User: The site on this target, a bacterial Hpt domain-containing protein, has a helical arginine that both chains of my antibody Fv reach toward. How does the starting design sit around it?

Target: MNSKETIIVGNLKIIIRPDPDLADEAKWYRGQLEEYARSIRDAAHREDFQIVQEIGHRLKGSAVSFGFDEASEIGRFLEQSAKNNDAVSVKKGSDRLSDYLECVELISE

Starting Fv: VH: QVQLVQSGAEVKKPGASVKVSCKASGYTFTSYYMHWVRQAPGQGLEWMGYIYTYKDEIKYNEKFKGKATMTSDTSASTAYMELSSLRSDDTAVYYCARGIHFGLGEGDYWGQGTTVTVSS VL: DIVMTQSPSTLSASVGDRVTITCKASQSIFNFLAWYQQKPGKAPKLLISDADYLRSGVPSRFSGSGSGTEFTLTISSLQPDDFATYFCQQFKGPPATFGQGTKLEIK

The predicted pose of the binder on its target:
Amino acid sequence: MNSKETIIVGNLKIIIRPDPDLADEAKWYRGQLEEYARSIRDAAHREDFQIVQEIGHRLKGSAVSFGFDEASEIGRFLEQSAKNNDAVSVKKGSDRLSDYLECVELISE
Amino acid sequence: QVQLVQSGAEVKKPGASVKVSCKASGYTFTSYYMHWVRQAPGQGLEWMGYIYTYKDEIKYNEKFKGKATMTSDTSASTAYMELSSLRSDDTAVYYCARGIHFGLGEGDYWGQGTTVTVSS
Amino acid sequence: DIVMTQSPSTLSASVGDRVTITCKASQSIFNFLAWYQQKPGKAPKLLISDADYLRSGVPSRFSGSGSGTEFTLTISSLQPDDFATYFCQQFKGPPATFGQGTKLEIK
């Protein structure tokens, strides 16, 4: 897995150049991240921390494989925050994931 | 707390239809996927498809396209699966399973199963 | 379809034994794999998500490992309650597919 994020500070764009062998899978996973973010937002509003913990764990363990390194770190933060029943941190992590996805751009070679 | 209660056993003749229900409680029904999985006698598990009620997204295993129809009633927190044109090899236990949120995923809570027997 | 192949099909072991069940995927599924326990007449019970994530309420003697194409479920010290059939499931690509099962017989 050679896909890596390139973070562009100040322009709020996060460029991901997937490994050519995984380009379709990275595009598919980008769609999964949108669904994860929606689910986490809904769960955070309900304070359903079990859902946040489970999705956070999956992000932590899978996102790097598709080149979404920051999503993996946000997943780790969400999982830990949810385990602690920390509603403020869960909201913060949810917002960060949504913001990350607004900035992500996949570039194929 | 999370509970999936399925409708009772059914005995059907070939050519008939059957509609299995799966009533959910203890969680927000529209926040999760509902999967259907079958297990024929003496055989393993086969994934039939899912429905995601938040987006009305349905995905069938191609093997069951045209055989199975999945629907839901969000006001009753109930998922349904209808099997049409039943044949003897449709005899199986049919499970609903709550999918951990988004797309394909594992089932974290399962219904008790509904036995459908198709015999002449 | 991604084919999941389990081994062994049947395993006999004594209480206290360490047992290992393997699951092989026909292509890489990364870590998109779950393990289930099923007792006769009952629905499957999810034991492990994401290849190695132990579900809440599952005894710590259960563990999972692996990634890519080869995965293992380990029971470190077999208990009488562990008599069951075990299934792996991939959820990387549709259709989701299960291994054929491993029947664990306690002797």
């Amino acid at each position: 897995m050679n896909s890596k994020e390139t973070i562009i500070v100040g322009n709020l764009k996060i460029i991901i150049r997937p490994d050519p062998d995984l380009a379709d899978e990275a595009k598919w996973y980008r769609g999964q991240l949108e669904e994860y973010a929606r689910s986490i937002r809904d769960a955070a509003h309900r304070e359903d921390f079990q859902i946040v913990q489970e999705i956070g764990h999956r992000l932590k363990g899978s996102a790097v494989s598709f080149g979404f390194d920051e999503a993996s770190e946000i997943g780790r933060f969400l999982e830990q925050s949810a385990k602690n029943n920390d509603a403020v941190s869960v909201k913060k992590g949810s917002d960060r994931l949504s913001d990350y996805l607004e900035c992500v751009e996949l570039i194929s070679e | 707390q999370v509970q999936l209660v399925q409708s009772g056993a059914e005995v059907k003749k070939p050519g008939a239809s059957v509609k299995v229900s799966c009533k959910a409680s203890g969680y927000t029904f529209t926040s999760y996927y509902m999967h259907w999985v079958r297990q024929a006698p003496g055989q393993g598990l086969e994934w039939m498809g899912y429905i995601y009620t938040y987006k009305d997204e349905i995905k069938y295993n191609e093997k069951f396209k045209g055989k199975a129809t999945m629907t839901s009633d969000t006001s009753a927190s109930t998922a349904y699966m209808e099997l049409s044109s039943l044949r003897s090899d449709d005899t199986a236990v049919y499970y609903c399973a709550r999918g951990i949120h988004f797309g394909l995923g594992e089932g974290d809570y399962w219904g008790q199963g509904t036995t459908v027997t198709v015999s002449s | 379809d991604i084919v999941m192949t389990q081994s062994p099909s049947t395993l006999s072991a004594s209480v206290g034994d360490r047992v290992t069940i393997t699951c092989k995927a026909s292509q890489s599924i990364f870590n998109f794999l779950a393990w289930y326990q099923q007792k006769p007449g009952k629905a499957p019970k999810l034991l492990i998500s994401d290849a190695d994530y132990l579900r809440s309420g599952v005894p710590s003697r259960f563990s999972g490992s692996g990634s890519g194409t080869e995965f293992t479920l380990t029971i470190s010290s077999l208990q009488p309650d562990d008599f069951a059939t075990y299934f792996c499931q991939q959820f990387k690509g549709p259709p989701a597919t299960f291994g054929q099962g491993t029947k664990l017989e306690i002797k």

Expert: That arginine is R58. Numbering is sequential along each chain; antibody residues carry HC (heavy) or LC (light), and unprefixed residues are the target's. All structures and binding changes here come from computational prediction and scoring, not from experiment.

R58 forms salt bridges with HC E106 and LC D50, while LC F91 rests against it. In CDR-H3, HC I100 meets E54, HC H101 meets I55, and HC F102 covers E35 and Y36. HC S31 hydrogen-bonds to R46, HC Y32 leans on I51, and HC K55 lies near the similarly charged R38. LC F30 contacts E25 and F66, LC F32 contacts W28 and Y29, LC Y53 lies against H57, and LC R55 pairs with E54.

User: With that as the parent, what does HC T28D/Y32M/F102R do?

Expert: This mutant scores below the parent. HC T28 has no steady partner, but the other mutations remove the rings lying against I51, E35 and Y36. Lost packing is a plausible cause, though the mutant cannot be placed reliably, so its own contacts are unknown.

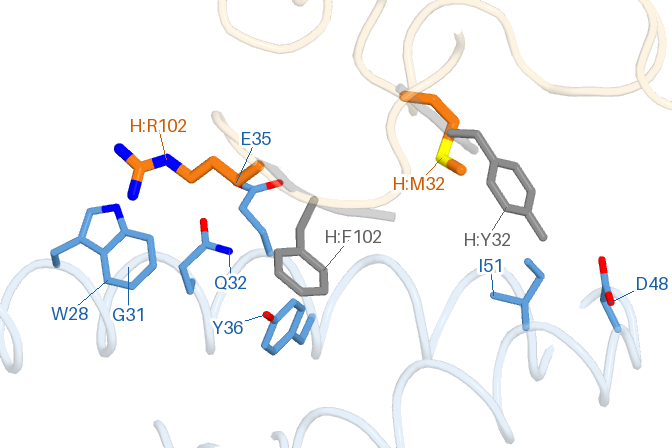
HC F102R and HC Y32M near E35, Y36 and I51, with old side chains gray, new ones orange and target residues blue. Only one of the repeated predictions is pictured each time, with dashes for its possible hydrogen bonds; some don't hold up in repeat predictions, and the text doesn't count them.

User: How about HC S31D/F102E?

Expert: The pair is expected to hurt. It replaces the serine bonded to R46 and the ring beside E35 and Y36 with acids. Aspartate could in principle pair with R46, but no dependable structure emerges to show that.

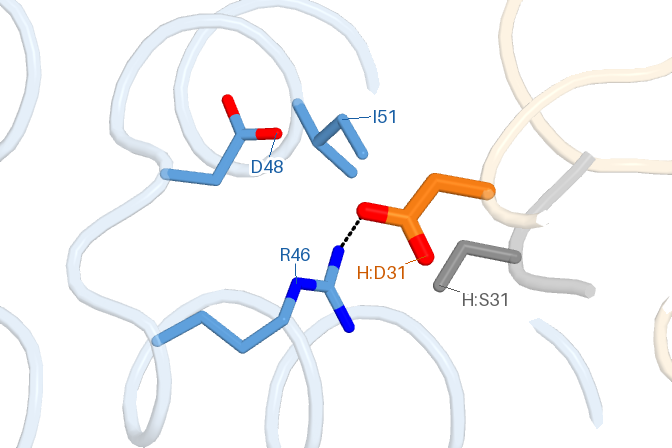
HC S31D with R46, D48 and I51.

User: And HC Y33A/F102E?

Expert: It is inferior by the score. HC Y33 has no consistent target contact, though its bulk may support neighbouring loops. The binding geometry is uncertain, and because HC F102E again comes with another mutation, its own effect remains open.

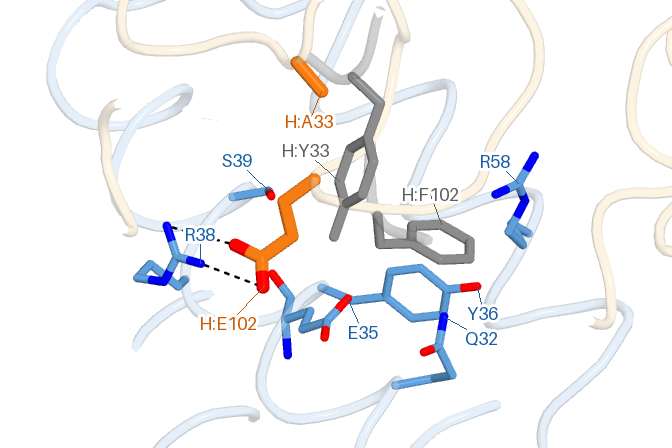
HC F102E and HC Y33A near Q32, E35, Y36 and R38.

User: What happens with HC G103N/LC F32S/LC D50W?

Expert: The modelled interaction gets much weaker, with no trustworthy placement. Serine is probably too small to cover W28 and Y29 as LC F32 does, and tryptophan cannot reproduce the salt bridge from LC D50 to R58. HC G103 has no steady contact, but replacing a glycine may restrict CDR-H3.

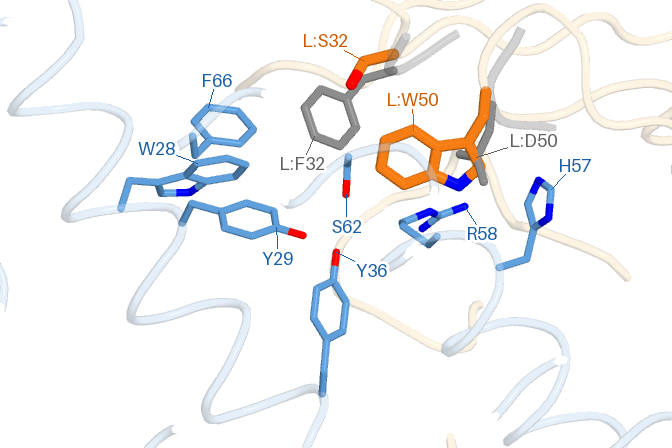
LC D50W and LC F32S, overlaid on the parent's pose, with W28, Y29 and R58.

User: What about HC S31D/HC F102Q/LC R55Q?

Expert: It scores far below the parent. Besides changing the partners of R46, E35 and Y36, it removes the CDR-L2 charge that pairs with E54. Glutamine cannot form that salt bridge, which may contribute, but the new contacts are unresolved.

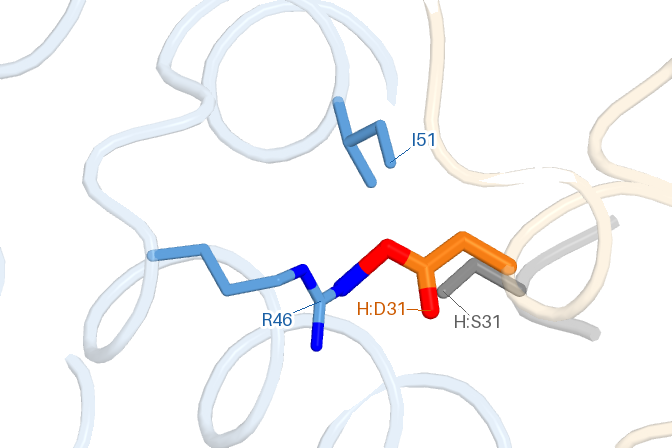
HC S31D beside R46 and I51.

User: How does HC F102E/HC L104G/LC N31T fare?

Expert: The modelled interaction gets much stronger, and this mutant becomes the parent. The antibody shifts on the target. Where HC F102 lay against E35 and Y36, HC E102 now hydrogen-bonds to W28, whose indole NH suits a carboxylate. HC 104 has no steady contact as either residue, and LC 31 still only grazes G61 and S62.

Elsewhere, HC Y52 gains packing and a hydrogen bond with E35, HC S31 trades R46 for D42, and HC K55 no longer sits close to R38. Since HC F102E also appears in lower-scoring mutants, its value seems to depend on context. Perhaps the glycine lets CDR-H3 bend to present the glutamate, but no mutant isolates that.

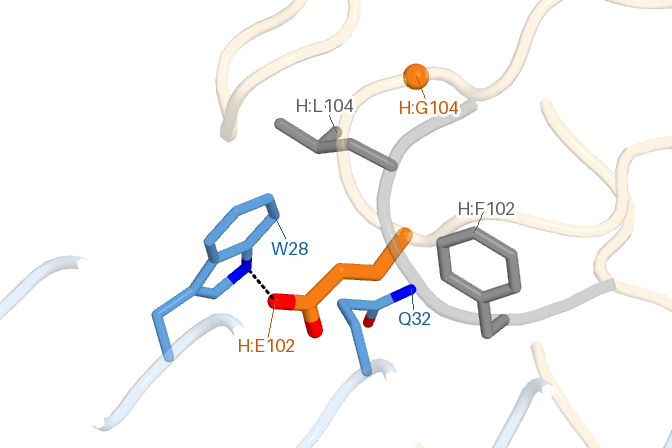
HC F102E and HC L104G with W28 and Q32, the earlier antibody overlaid on the new pose.

User: From this parent, what does HC Y52R/LC F91Y do?

Expert: It is far inferior by the score. HC Y52 rests on E35 and hydrogen-bonds to both E35 and R38; arginine might suit the former but repel the latter. LC F91Y adds a hydroxyl to a ring lying against R58. Without a reliable structure, either could be responsible.

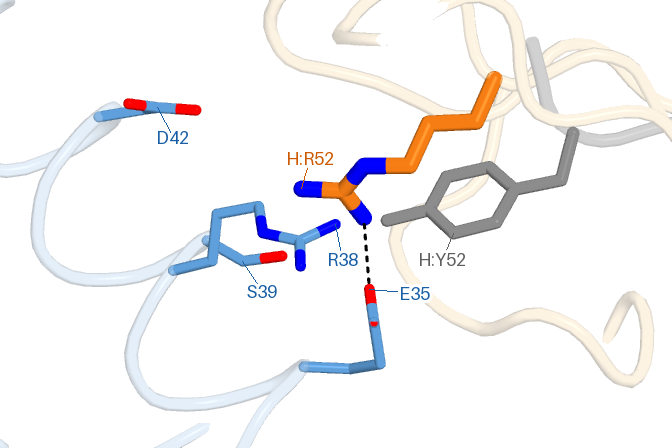
HC Y52R among E35, R38, S39 and D42.

User: And LC F32V/D52P?

Expert: These are expected to hurt badly. In the parent, LC F32 nestles among W28, Y29, R58, S62 and F66, a largely aromatic patch that valine probably cannot fill. Proline removes the side chain hydrogen-bonded to H57 and may distort CDR-L2. Where the mutant would sit is unclear.

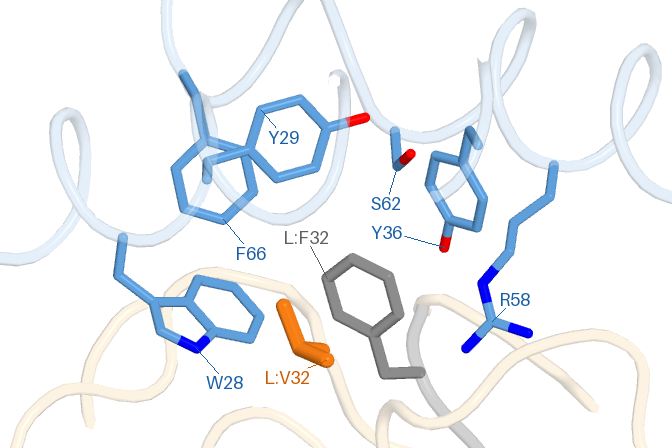
LC F32V with W28, Y29, R58, S62 and F66.

User: What about LC F30Y/D52E?

Expert: It scores far below the parent, although both mutations are conservative. LC F30 lies against S65 and F66, where a hydroxyl may fit poorly, and a longer acid at LC 52 may misalign the bond to H57. These are guesses, since the prediction settles on no convincing arrangement.

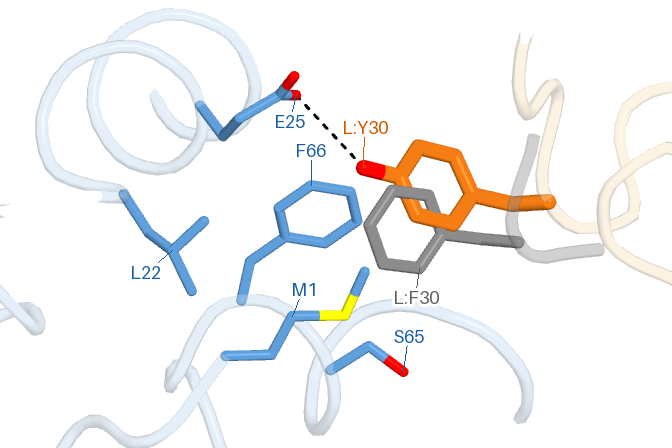
LC F30Y near L22, E25, S65 and F66.

User: How does HC Y32N/LC F30M/LC Y53F compare?

Expert: The modelled interaction becomes far weaker. The rings against I51 and against S65 and F66 are both replaced. LC Y53 lies along Q53, E54 and H57 and hydrogen-bonds to Q53; phenylalanine keeps the ring but lacks the hydroxyl. The new contacts are uncertain, and these losses cannot be separated.

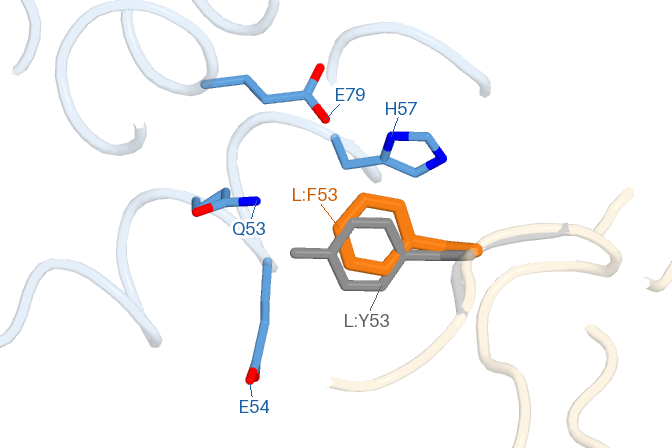
LC Y53F, superimposed on the parent's pose, with Q53, E54 and H57.

User: What comes of HC Y32R/HC R98Y/LC D50I?

Expert: That mutant is greatly inferior by the score and cannot be positioned with confidence. LC D50 both touches R58 and balances its charge, and isoleucine offers no such charge. The other mutations alter the surroundings of I51, which HC Y32 leans on and HC R98 merely brushes.

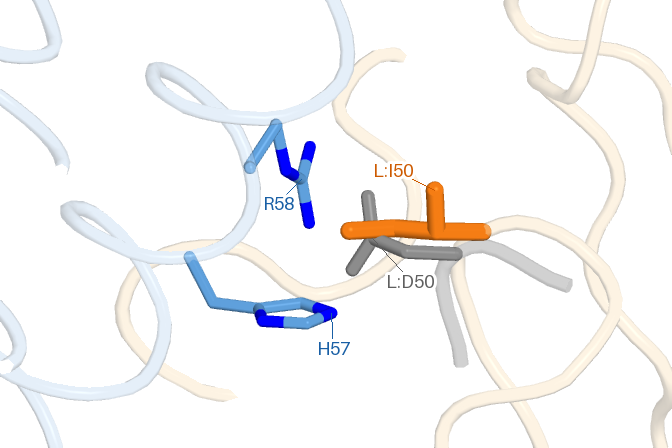
LC D50I beside H57 and R58.

User: And HC Y32M/HC E106W/LC Y53K?

Expert: It is expected to hurt a great deal. Here R58 loses its heavy-chain salt bridge partner, while flexible side chains replace the tyrosines at I51 and along Q53, E54 and H57. Both charge pairing and flat packing plausibly suffer, though no firm geometry confirms it.

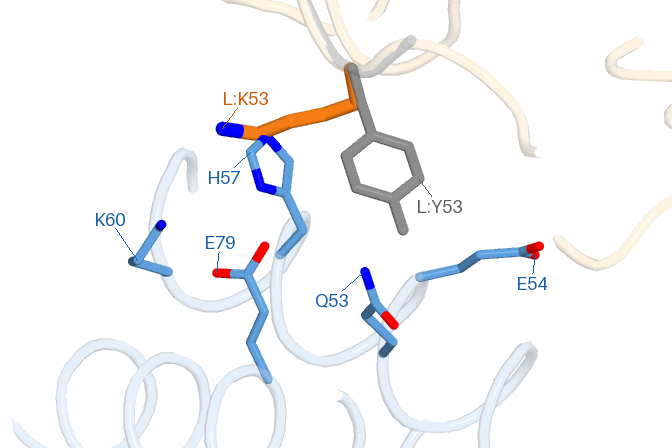
LC Y53K, placed on the parent's pose, near Q53, E54, H57 and K60.

User: What does HC Y54D/HC E106D/LC F32N give?

Expert: A much weaker modelled interaction, with no dependable pose. HC Y54 loses the ring resting on R38, HC E106D keeps its charge but shortens its reach toward R58, and LC F32N puts a small polar group at the aromatic patch. Serine, valine and asparagine at LC 32 all accompany large drops, suggesting that the ring matters, though none is tested alone.

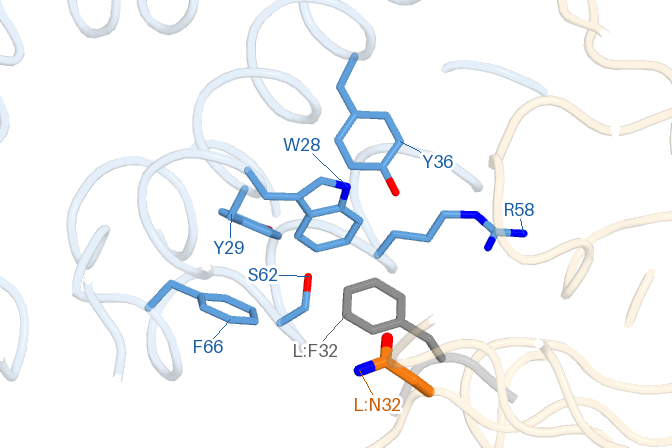
LC F32N with W28, Y29, R58 and F66.

User: How about LC T31I/Y53H/K92I?

Expert: It scores far below the parent. LC T31 only skims G61 and S62, as LC K92 does E25 and W28, so LC Y53 has the most contact to lose. Histidine is shorter and may miss Q53, but the mutant's placement is too doubtful to tell.

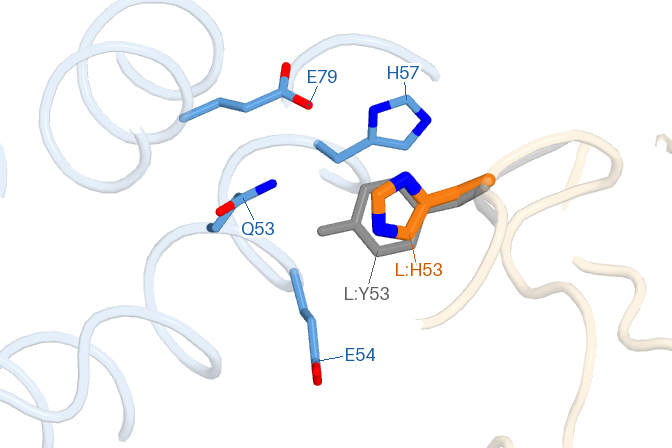
LC Y53H, overlaid on the parent's pose, with Q53, E54, H57 and E79.

User: What happens with HC S31D/LC R55K?

Expert: It is inferior by the score. HC D31 keeps the backbone hydrogen bond to R38 and adds a salt bridge there, but it sits near the negative D42, to which serine hydrogen-bonds. LC K55 retains the salt bridge to E54 without arginine's packing, and LC F30 picks up L22. Repulsion, lost packing or both may outweigh the gains.

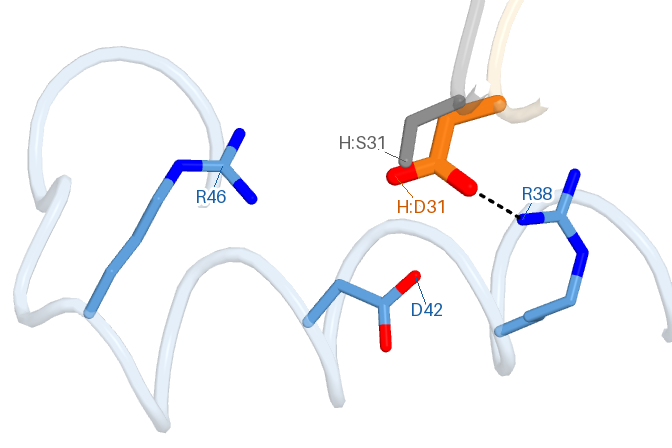
HC S31D with R38, D42 and R46.

User: And HC Y32V/LC Y53Q/LC R55N?

Expert: The modelled interaction gets much weaker. Valine offers I51 less surface, while CDR-L2 gives up both its ring along Q53, E54 and H57 and its positive charge at E54. Neutral amides probably replace neither, although their contacts cannot be established.

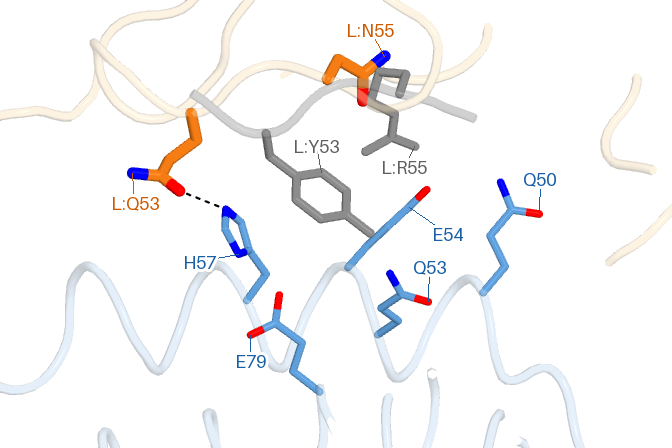
LC Y53Q and LC R55N near Q50, Q53, E54 and H57.

User: What about HC T53L/LC K92F?

Expert: It scores above the parent and is carried forward. LC K92 only grazes E25 and W28, whereas LC F92 settles against E25, W28 and F66. HC 53 has no steady contact before or after. LC F30 also gains L22, and HC S31 loses its bond to D42. Fuller coverage of the aromatic patch is the likely explanation, though an indirect effect of the leucine cannot be excluded.

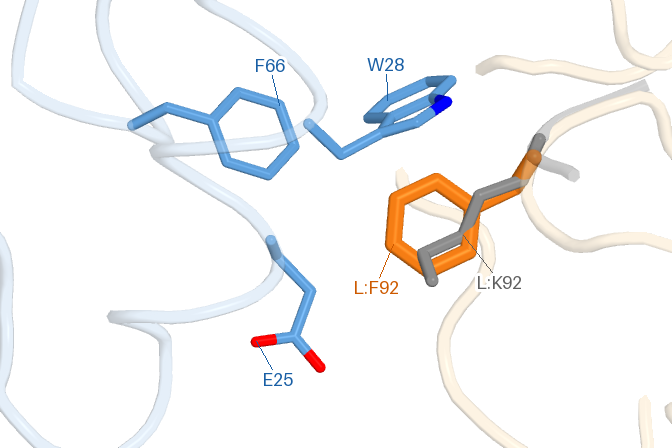
LC K92F with E25, W28 and F66.

User: Which design comes out best overall?

Expert: The one carrying HC T53L/F102E/L104G and LC N31T/K92F. It scores far above the start, and its predicted interface is moderately confident.

Final Fv: VH: QVQLVQSGAEVKKPGASVKVSCKASGYTFTSYYMHWVRQAPGQGLEWMGYIYLYKDEIKYNEKFKGKATMTSDTSASTAYMELSSLRSDDTAVYYCARGIHEGGGEGDYWGQGTTVTVSS VL: DIVMTQSPSTLSASVGDRVTITCKASQSIFTFLAWYQQKPGKAPKLLISDADYLRSGVPSRFSGSGSGTEFTLTISSLQPDDFATYFCQQFFGPPATFGQGTKLEIK

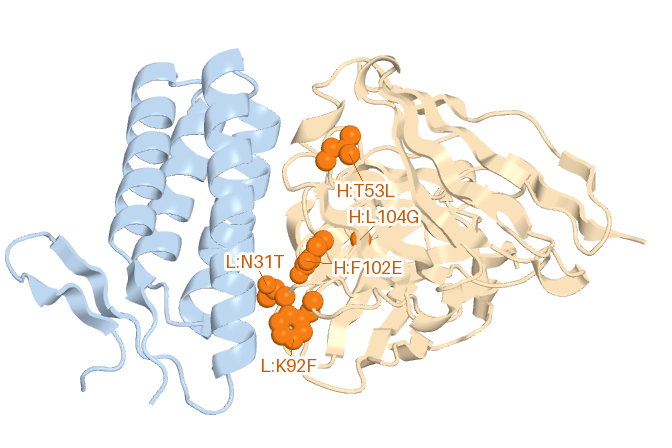
The whole final complex, with the target pale blue, the antibody pale orange and side chains that differ from the start as orange spheres.

User: So what does this target want from a binder?

Expert: The predictions favor phenylalanines at LC 30, LC 32 and LC 92 over the patch around W28 and F66. For R58, they favor acids at LC 50 and HC 106, with LC F91 alongside. Along the same helix, LC D52 bonds to H57, LC Y53 supplies a ring and a hydrogen bond to Q53, and LC R55 pairs with E54.

In CDR-H3, the favored arrangement has HC I100 against I55, HC H101 bonded to Q32 and Y36, and HC E102 bonded to W28, accompanied by glycine at HC 104. CDR-H2 meets E35 through HC Y52 and HC K55, and R38 through HC Y54.

The predictions disfavor shrinking the light-chain aromatics or removing the acids around R58, and even conservative swaps accompany large drops. An added acid beside D42 also looks risky, although HC E106 and HC D108 sit near E54 in the final design, so like charges can be tolerated. Because every mutant combines mutations, these preferences are better supported as a set than position by position.